Side-chain recognition between a minibinder and a Meloidogyne BTB domain-containing protein

The surface covered by the binder was a largely helical patch on a BTB domain-containing protein from Meloidogyne. It lay toward the C-terminal end of the target sequence, which may represent a single domain, and it mixed nonpolar side chains with polar and charged ones.

Target sequence: MDMFKHETFTDCVIEIGDEKINAHRSVLAQNSKVFYKMLEQEGMIEAQNGEIKIVDCSFECFRAMIEYFYSGEIDKIILKNSVIELFGIAHKYEVLNLMGICERFMISNIGN

Starting minibinder, 68 residues: PTAQDRLRAIAKEFIEKIPAMDSDEEIFGYFKAFMDLYEENKDDPKLDKAEVKELLRQMIAAYKAKMQ

This is the structural model for those sequences.
């Protein structure tokens, strides 16, 4: 997690409105087939420039997913408050393990 | 209609319509509507939470079948 927190050796920037996340192409590609294709394809601006623009989700949820790529853990406050948005983001970027976490959380949130 | 009836209706409609849905916004709008309605009513002693859990499982299963 130190490289993410300290933004060392980053080679990609994700822009969400006025916010930015500095990240590593290899980490994004390893965790998401969508990012893999986006960053692998030679003719794509994202692959050339390491710049990804995100328009349809909150910064906090998207950052939580990126942090999950590095740590394997999802922020519990974000999960509690925003599980549906997080589920949608995980689906959009094909992050199957995170989808499973969101599913299990939604089911467990219904009491007995 | 009761909260239980409304939850059943959301799940039924989602399961019936999801094969033809093309919009992520529409798909996850159903999950949001379902969970919001549950949260508004979770302290109702008449709410059958075991059935609510099963309805949600059915919605998730339908969604996963669409993704295959």
């Amino acid at each position: 997690m130190d490289m993410f927190k300290h933004e060392t050796f980053t080679d990609c920037v994700i822009e969400i409105g006025d916010e930015k996340i500095n990240a590593h192409r290899s980490v994004l590609a390893q965790n998401s087939k969508v990012f893999y294709k986006m960053l692998e394809q030679e003719g794509m601006i994202e692959a050339q420039n390491g710049e990804i623009k995100i328009v349809d989700c909150s910064f906090e949820c998207f950052r939580a997913m990126i942090e999950y790529f590095y740590s394997g853990e999802i922020d519990k406050i974000i999960l509690k408050n925003s599980v549906i948005e997080l589920f949608g983001i995980a689906h959009k970027y094909e992050v199957l393990n995170l989808m499973g976490i969101c599913e299990r959380f939604m089911i467990s949130n219904i009491g007995n | 209609p009761t909260a239980q009836d409304r939850l059943r209706a959301i799940a039924k409609e989602f399961i019936e319509k999801i094969p033809a849905m093309d919009s992520d916004e529409e798909i996850f709008g159903y999950f949001k509507a379902f969970m919001d309605l549950y949260e508004e009513n979770k302290d109702d002693p008449k709410l059958d939470k075991a059935e609510v859990k099963e309805l949600l499982r059915q919605m998730i299963a339908a969604y996963k079948a669409k993704m295959q």

Helix 2 of the binder lay against target residues I84, F87, G88 and H91 and reached as far as N109 and I110. Helix 3 shared some of these partners and also covered M99, E103, M106 and I107. Each variant carried one mutation and was compared with the working design, meaning the best sequence up to that point. All structures and binding effects described here were computed, and only experiments could confirm them.

Variant 1. K64H replaced a helix 3 lysine that formed a salt bridge with target E103. With this mutation, the binder's predicted affinity for the target rose. The histidine hydrogen-bonded to E103 and also packed against it. A fairly rigid ring that supplies both a polar partner and a contact surface may have suited this glutamate better than a flexible charged chain. K64H was carried forward.

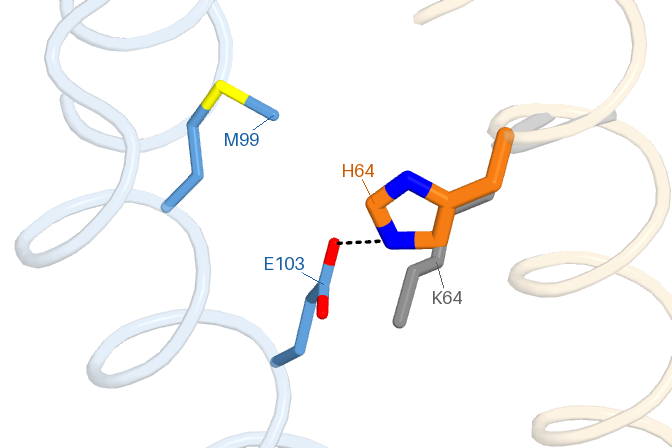
K64H beside target M99 and E103, with the old side chain in gray, the new one in orange and target residues in blue. Here and below, any dashes link polar atoms that lie close in one sampled model; the description keeps to bonds found in a majority of the models.

Variant 2. M35Y changed a helix 2 methionine that, in the working design, rested on target M106. The variant showed a gain in predicted affinity. The tyrosine spread across target V83, I84, M106 and N109 and hydrogen-bonded to N109. A side chain with a polar group may have suited this partly polar site better than methionine, although the comparison did not show that the added contacts caused the gain. M35Y joined the working design.

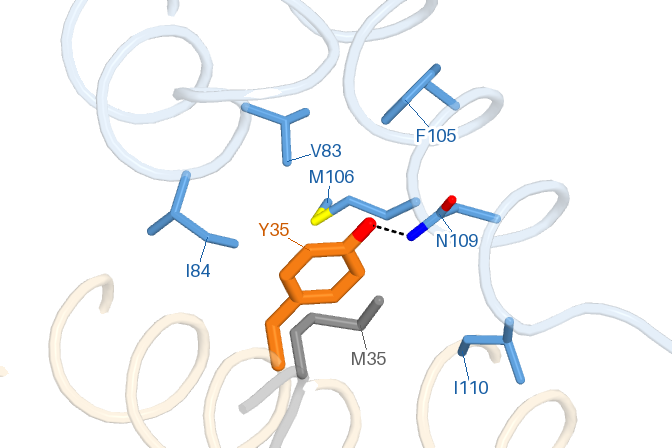
M35Y among target V83, I84, F105, M106, N109 and I110.

Variant 3. R57M replaced a helix 3 arginine that lay against target I107. In terms of predicted binding, it was neither a gain nor a loss. Methionine kept the I107 contact, while binder Y35 stopped packing against target N109. The isoleucine probably met only the nonpolar stretch of either side chain, leaving the charge with little role. R57 was retained.

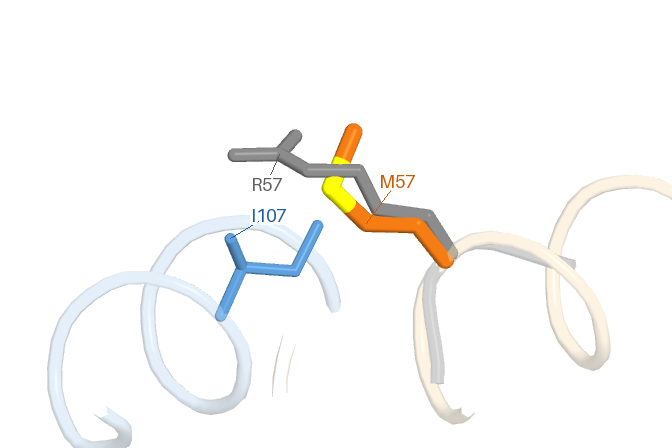
R57M next to target I107.

Variant 4. H64N exchanged the helix 3 histidine that packed against and hydrogen-bonded to target E103. Applied to the working design, it yielded a far looser predicted binder. Asparagine only grazed E103. Although its amide can donate hydrogen bonds, it was probably too short to engage a partner that both lysine and histidine had reached. H64 stayed.

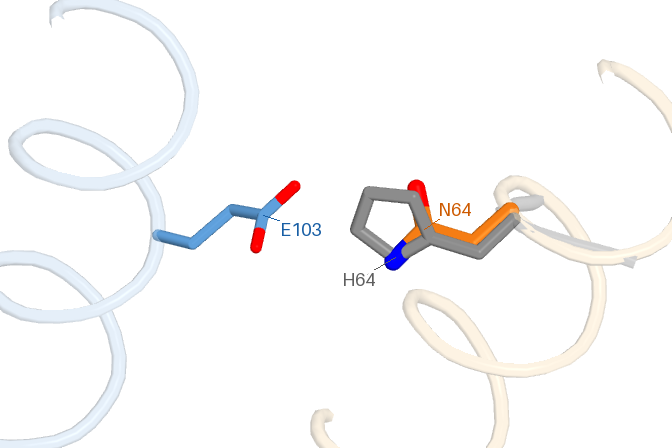
H64N next to target E103.

Variant 5. Y63L replaced a helix 3 tyrosine that touched target F87 and H91 and hydrogen-bonded to the latter. The computed verdict was that binding went up. Leucine contacted only F87, but binder K53 now met target G111, and binder M67 met target M99. The smaller nonpolar side chain may have let the helix settle more closely, outweighing the lost hydrogen bond. Y63L was carried forward.

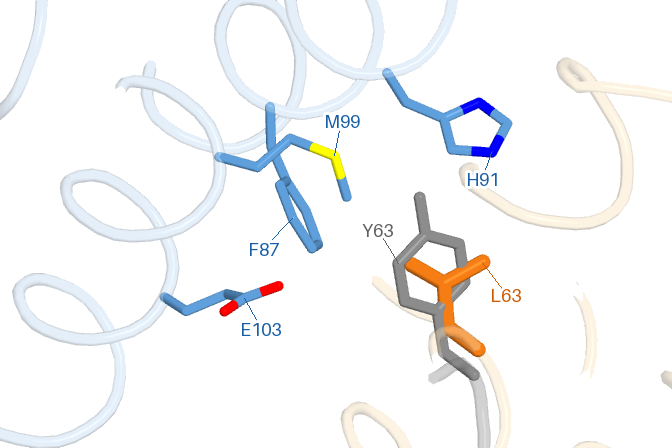
Y63L with target F87, H91, M99 and E103.

Variant 6. I60K changed a helix 3 isoleucine seated against target E103 and I107. Against the working design, the variant lost on predicted affinity. Lysine still lay along E103 and formed a salt bridge with it, but no longer touched I107. The ion pair apparently did not repay the loss of branched hydrocarbon packing, perhaps because charges must shed water to pair. I60 was kept.

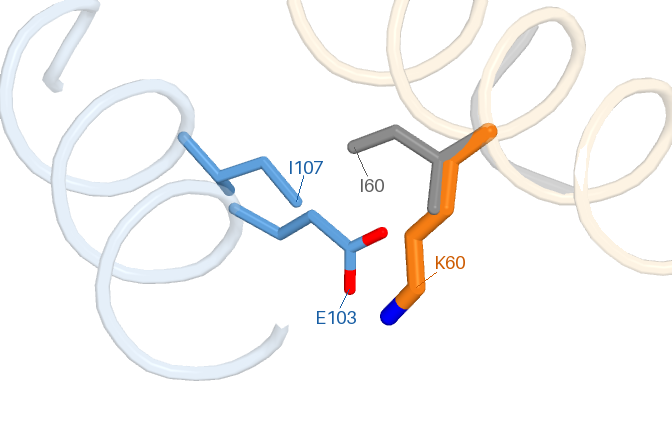
I60K beside target E103 and I107.

Variant 7. Y35S removed the helix 2 ring that covered target V83, I84, M106 and N109 and whose hydroxyl bonded to N109. With this mutation, predicted affinity held steady. Serine touched only I84. Elsewhere, binder K49 reached target I110, and binder D24 lost a hydrogen bond to target H91. The tyrosine's broad footprint thus appeared dispensable in this background, a result the contacts did not readily explain. Y35 remained.

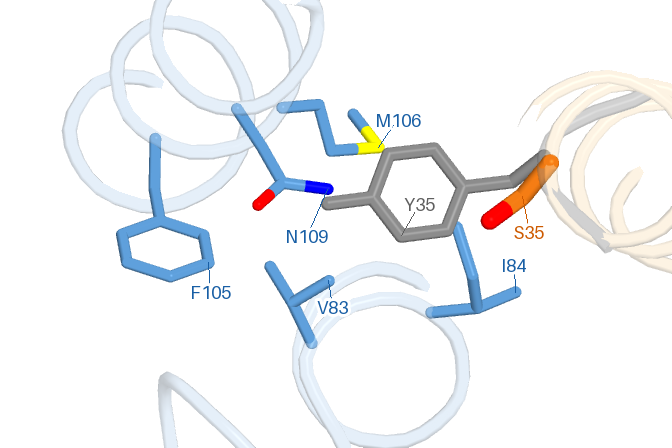
Y35S among target V83, I84, F105, M106 and N109.

Variant 8. R57Y put an aromatic ring in place of the helix 3 arginine lying on target I107. The result was parity in predicted affinity. Tyrosine met the same isoleucine, while binder K53 ceased to pack against target G111. Since arginine, methionine and tyrosine fared alike, this contact seemed to accept quite different large side chains. The working design was unchanged.

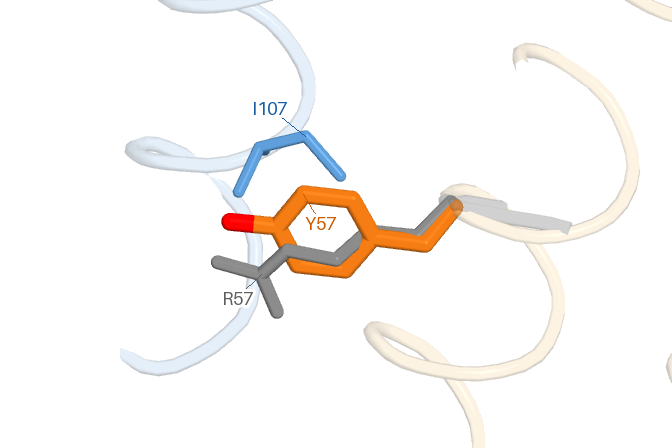
R57Y next to target I107.

Variant 9. L56N replaced a helix 3 leucine in contact with target M106, I107 and I110. In terms of predicted binding, it was a large step backward. Asparagine hydrogen-bonded to the M106 backbone but packed only against I110. The disturbance reached helix 2, where binder F31 lost target F87, and binder Y35 gained target I110 while losing V83 and its hydrogen bond to N109. A polar amide in this nonpolar cluster probably unsettled both helices. L56 was retained.

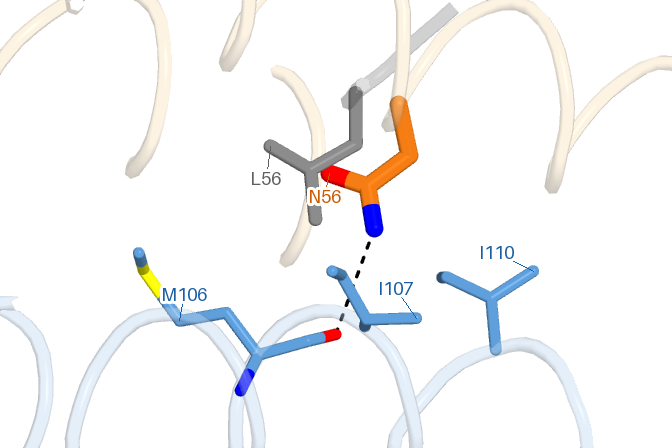
L56N with target M106, I107 and I110.

Variant 10. K53L changed a helix 3 lysine that ran along target I107, I110 and G111 and hydrogen-bonded to the G111 backbone. The mutation yielded a binder predicted to be equivalent to the working design. Leucine kept the isoleucine contacts and gave up G111, while binder K32 came against target I84. Nonpolar contact seemed sufficient here without the backbone bond. K53 stayed.

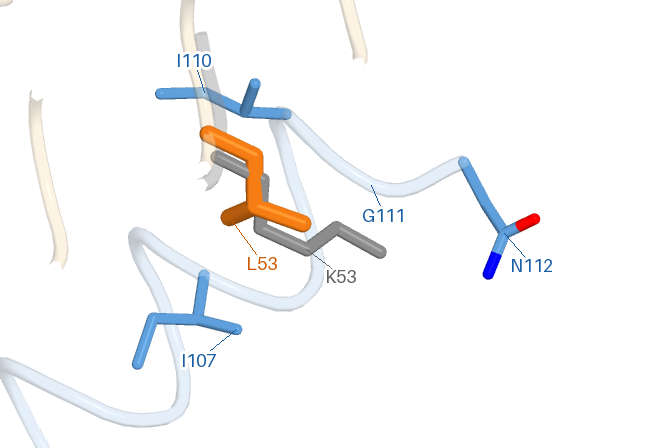
K53L beside target I107, I110, G111 and N112.

Variant 11. L63K replaced the helix 3 leucine resting on target F87. By the computed estimate, binding went down. Lysine still touched F87 and added a salt bridge to target E103, but binder F31, K53 and M67 lost their packing against target I84, G111 and M99, respectively. The last two of these contacts had appeared with leucine, supporting the inference that a compact nonpolar residue here helped seat the helix. L63 was kept.

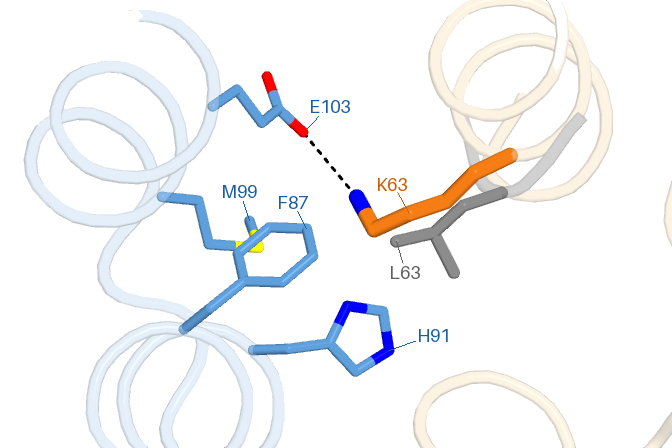
L63K with target F87, H91, M99 and E103.

Variant 12. F28M exchanged a helix 2 phenylalanine lying over target F87, G88 and H91. Against the working design, the variant tied on predicted affinity. Methionine covered the same residues, suggesting that aromatic character was not required. Binder K32 took over from F31 at target I84, and binder L63 reached target H91, while binder K53 and H64 lost their packing against target G111 and E103, respectively. F28 remained.

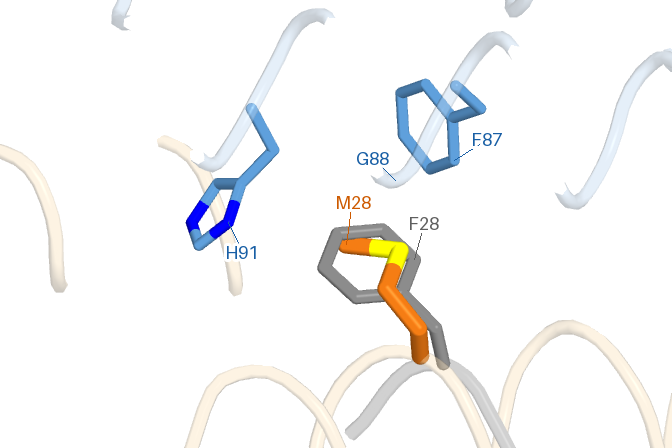
F28M beside target F87, G88 and H91.

Variant 13. F28N put a small amide in place of the same ring over target F87, G88 and H91. With the binder so modified, its expected affinity held steady. Asparagine lay against G88 and hydrogen-bonded to its backbone and to H91. Binder D24, I27 and L63 now packed against target H91, although D24 lost its hydrogen bond there. Binder F31 and L63 also left target I84 and F87, respectively. The new interactions may have balanced those lost. The mutation was not adopted.

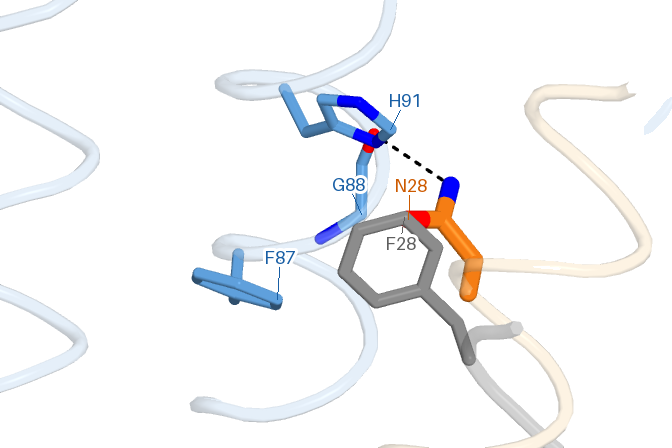
F28N beside target F87, G88 and H91.

Variant 14. Y38N replaced a helix 2 tyrosine that leaned on target I110 and hydrogen-bonded to its backbone. The variant showed parity in modelled affinity. Asparagine still touched I110 but made no such bond. Binder D24 also lost its bond to target H91, and binder F31 its contact with target I84. Modest contact with I110 was apparently enough at this position. Y38 was retained.

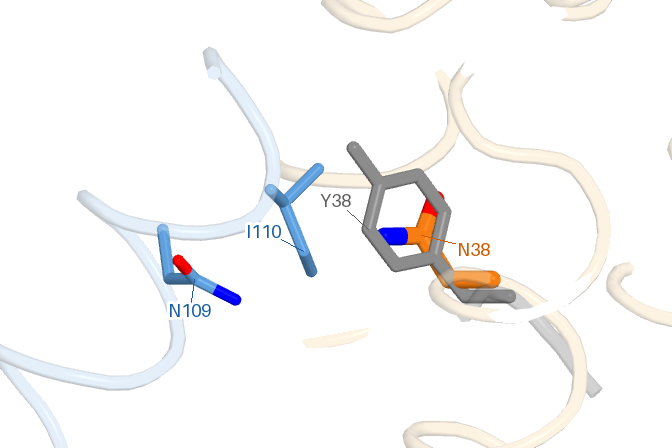
Y38N next to target N109 and I110.

Variant 15. I60R substituted arginine for the helix 3 isoleucine that touched target E103 and I107. In terms of predicted binding, it was a step backward from the working design. Like lysine, arginine packed against E103 and formed a salt bridge with it while abandoning I107. Binder F31 also lost target I84. The agreement between the two cationic residues suggested that nonpolar contact with I107 was worth more than charge pairing. I60 stayed.

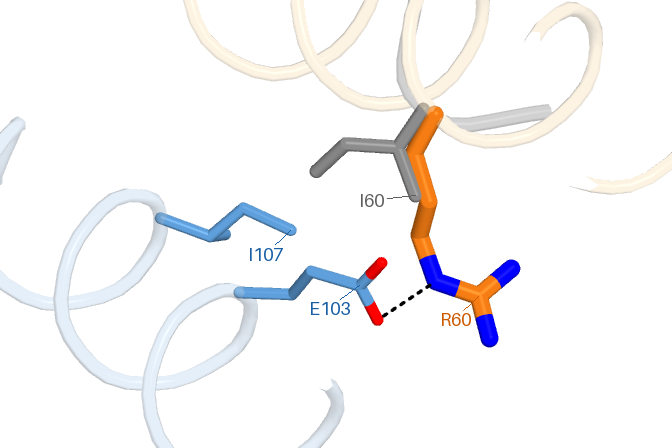
I60R beside target E103 and I107.

Variant 16. E39Q neutralized a helix 2 glutamate that hydrogen-bonded to target N109. It yielded a binder computed to be on a par with the working design. Glutamine made no persistent contact with the target, and binder K53 no longer packed against target G111. The glutamate's bond probably contributed little, as is common where water can replace a polar partner. E39 was kept.

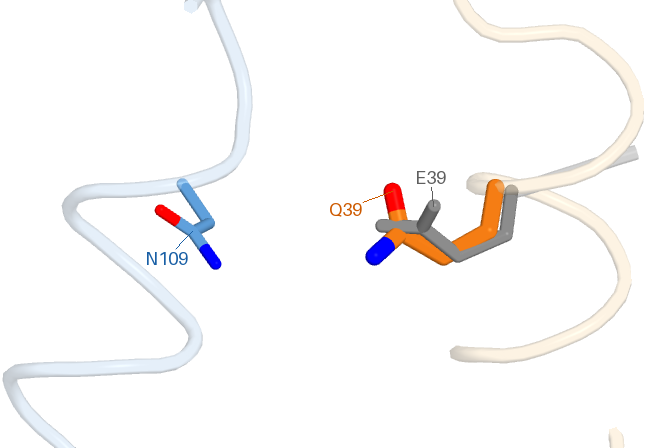
E39Q next to target N109.

Variant 17. Y35N replaced the helix 2 tyrosine that spanned target V83, I84, M106 and N109 and hydrogen-bonded to N109. The prediction was that binding stayed flat. As with serine, the new residue touched only I84, and binder K49 reached target I110. That added contact may have offered some compensation, but why tyrosine had surpassed methionine while only matching these small polar residues remained unexplained. Y35 was retained.

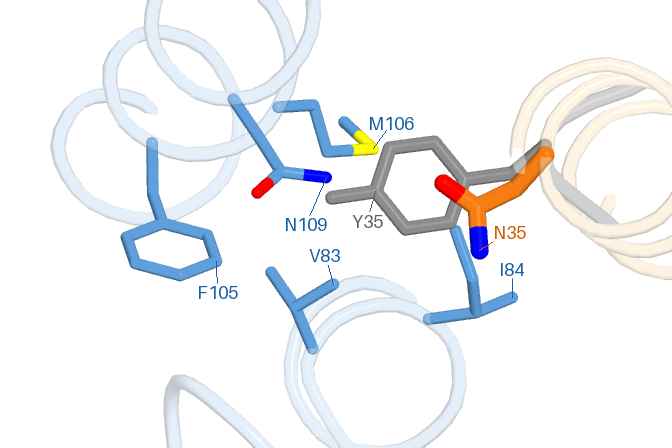
Y35N among target V83, I84, F105, M106 and N109.

The best design overall combined K64H, M35Y and Y63L. It was predicted to bind far better than the starting sequence, and its interface was modelled with confidence.

Final sequence: PTAQDRLRAIAKEFIEKIPAMDSDEEIFGYFKAFYDLYEENKDDPKLDKAEVKELLRQMIAALHAKMQ

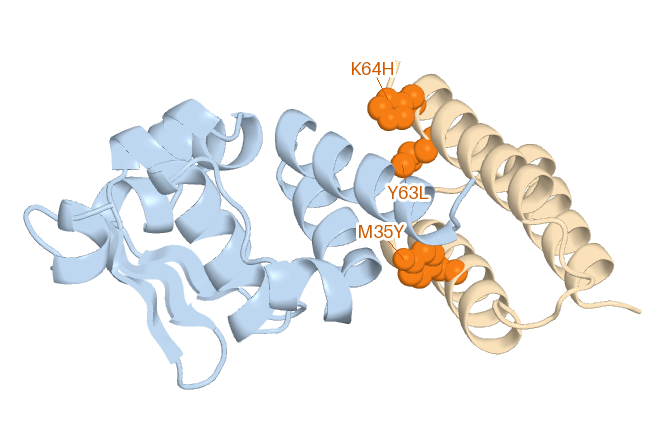
The whole final complex, with the target in pale blue, the binder in pale orange and the side chains changed by M35Y, Y63L and K64H as orange spheres.

The predictions favored a binder anchored through helix 3, with leucine at position 56 against target M106, I107 and I110, isoleucine at 60 reaching target I107, and a compact nonpolar leucine at 63 against target F87. At binder position 64 they favored histidine, which both packed against and hydrogen-bonded to target E103. Tyrosine was preferred to methionine at binder position 35, although serine and asparagine served about as well as tyrosine. Binder positions 28, 38, 39, 53 and 57 tolerated the mutations tried, while D24, F31, V52 and M67 touched the target but were never varied.

The changes most strongly disfavored were a polar amide at binder position 56 and a side chain at 64 too short to engage target E103. The predictions also argued against cationic residues at binder positions 60 and 63, where each new salt bridge to E103 came with lost nonpolar packing and lower computed affinity.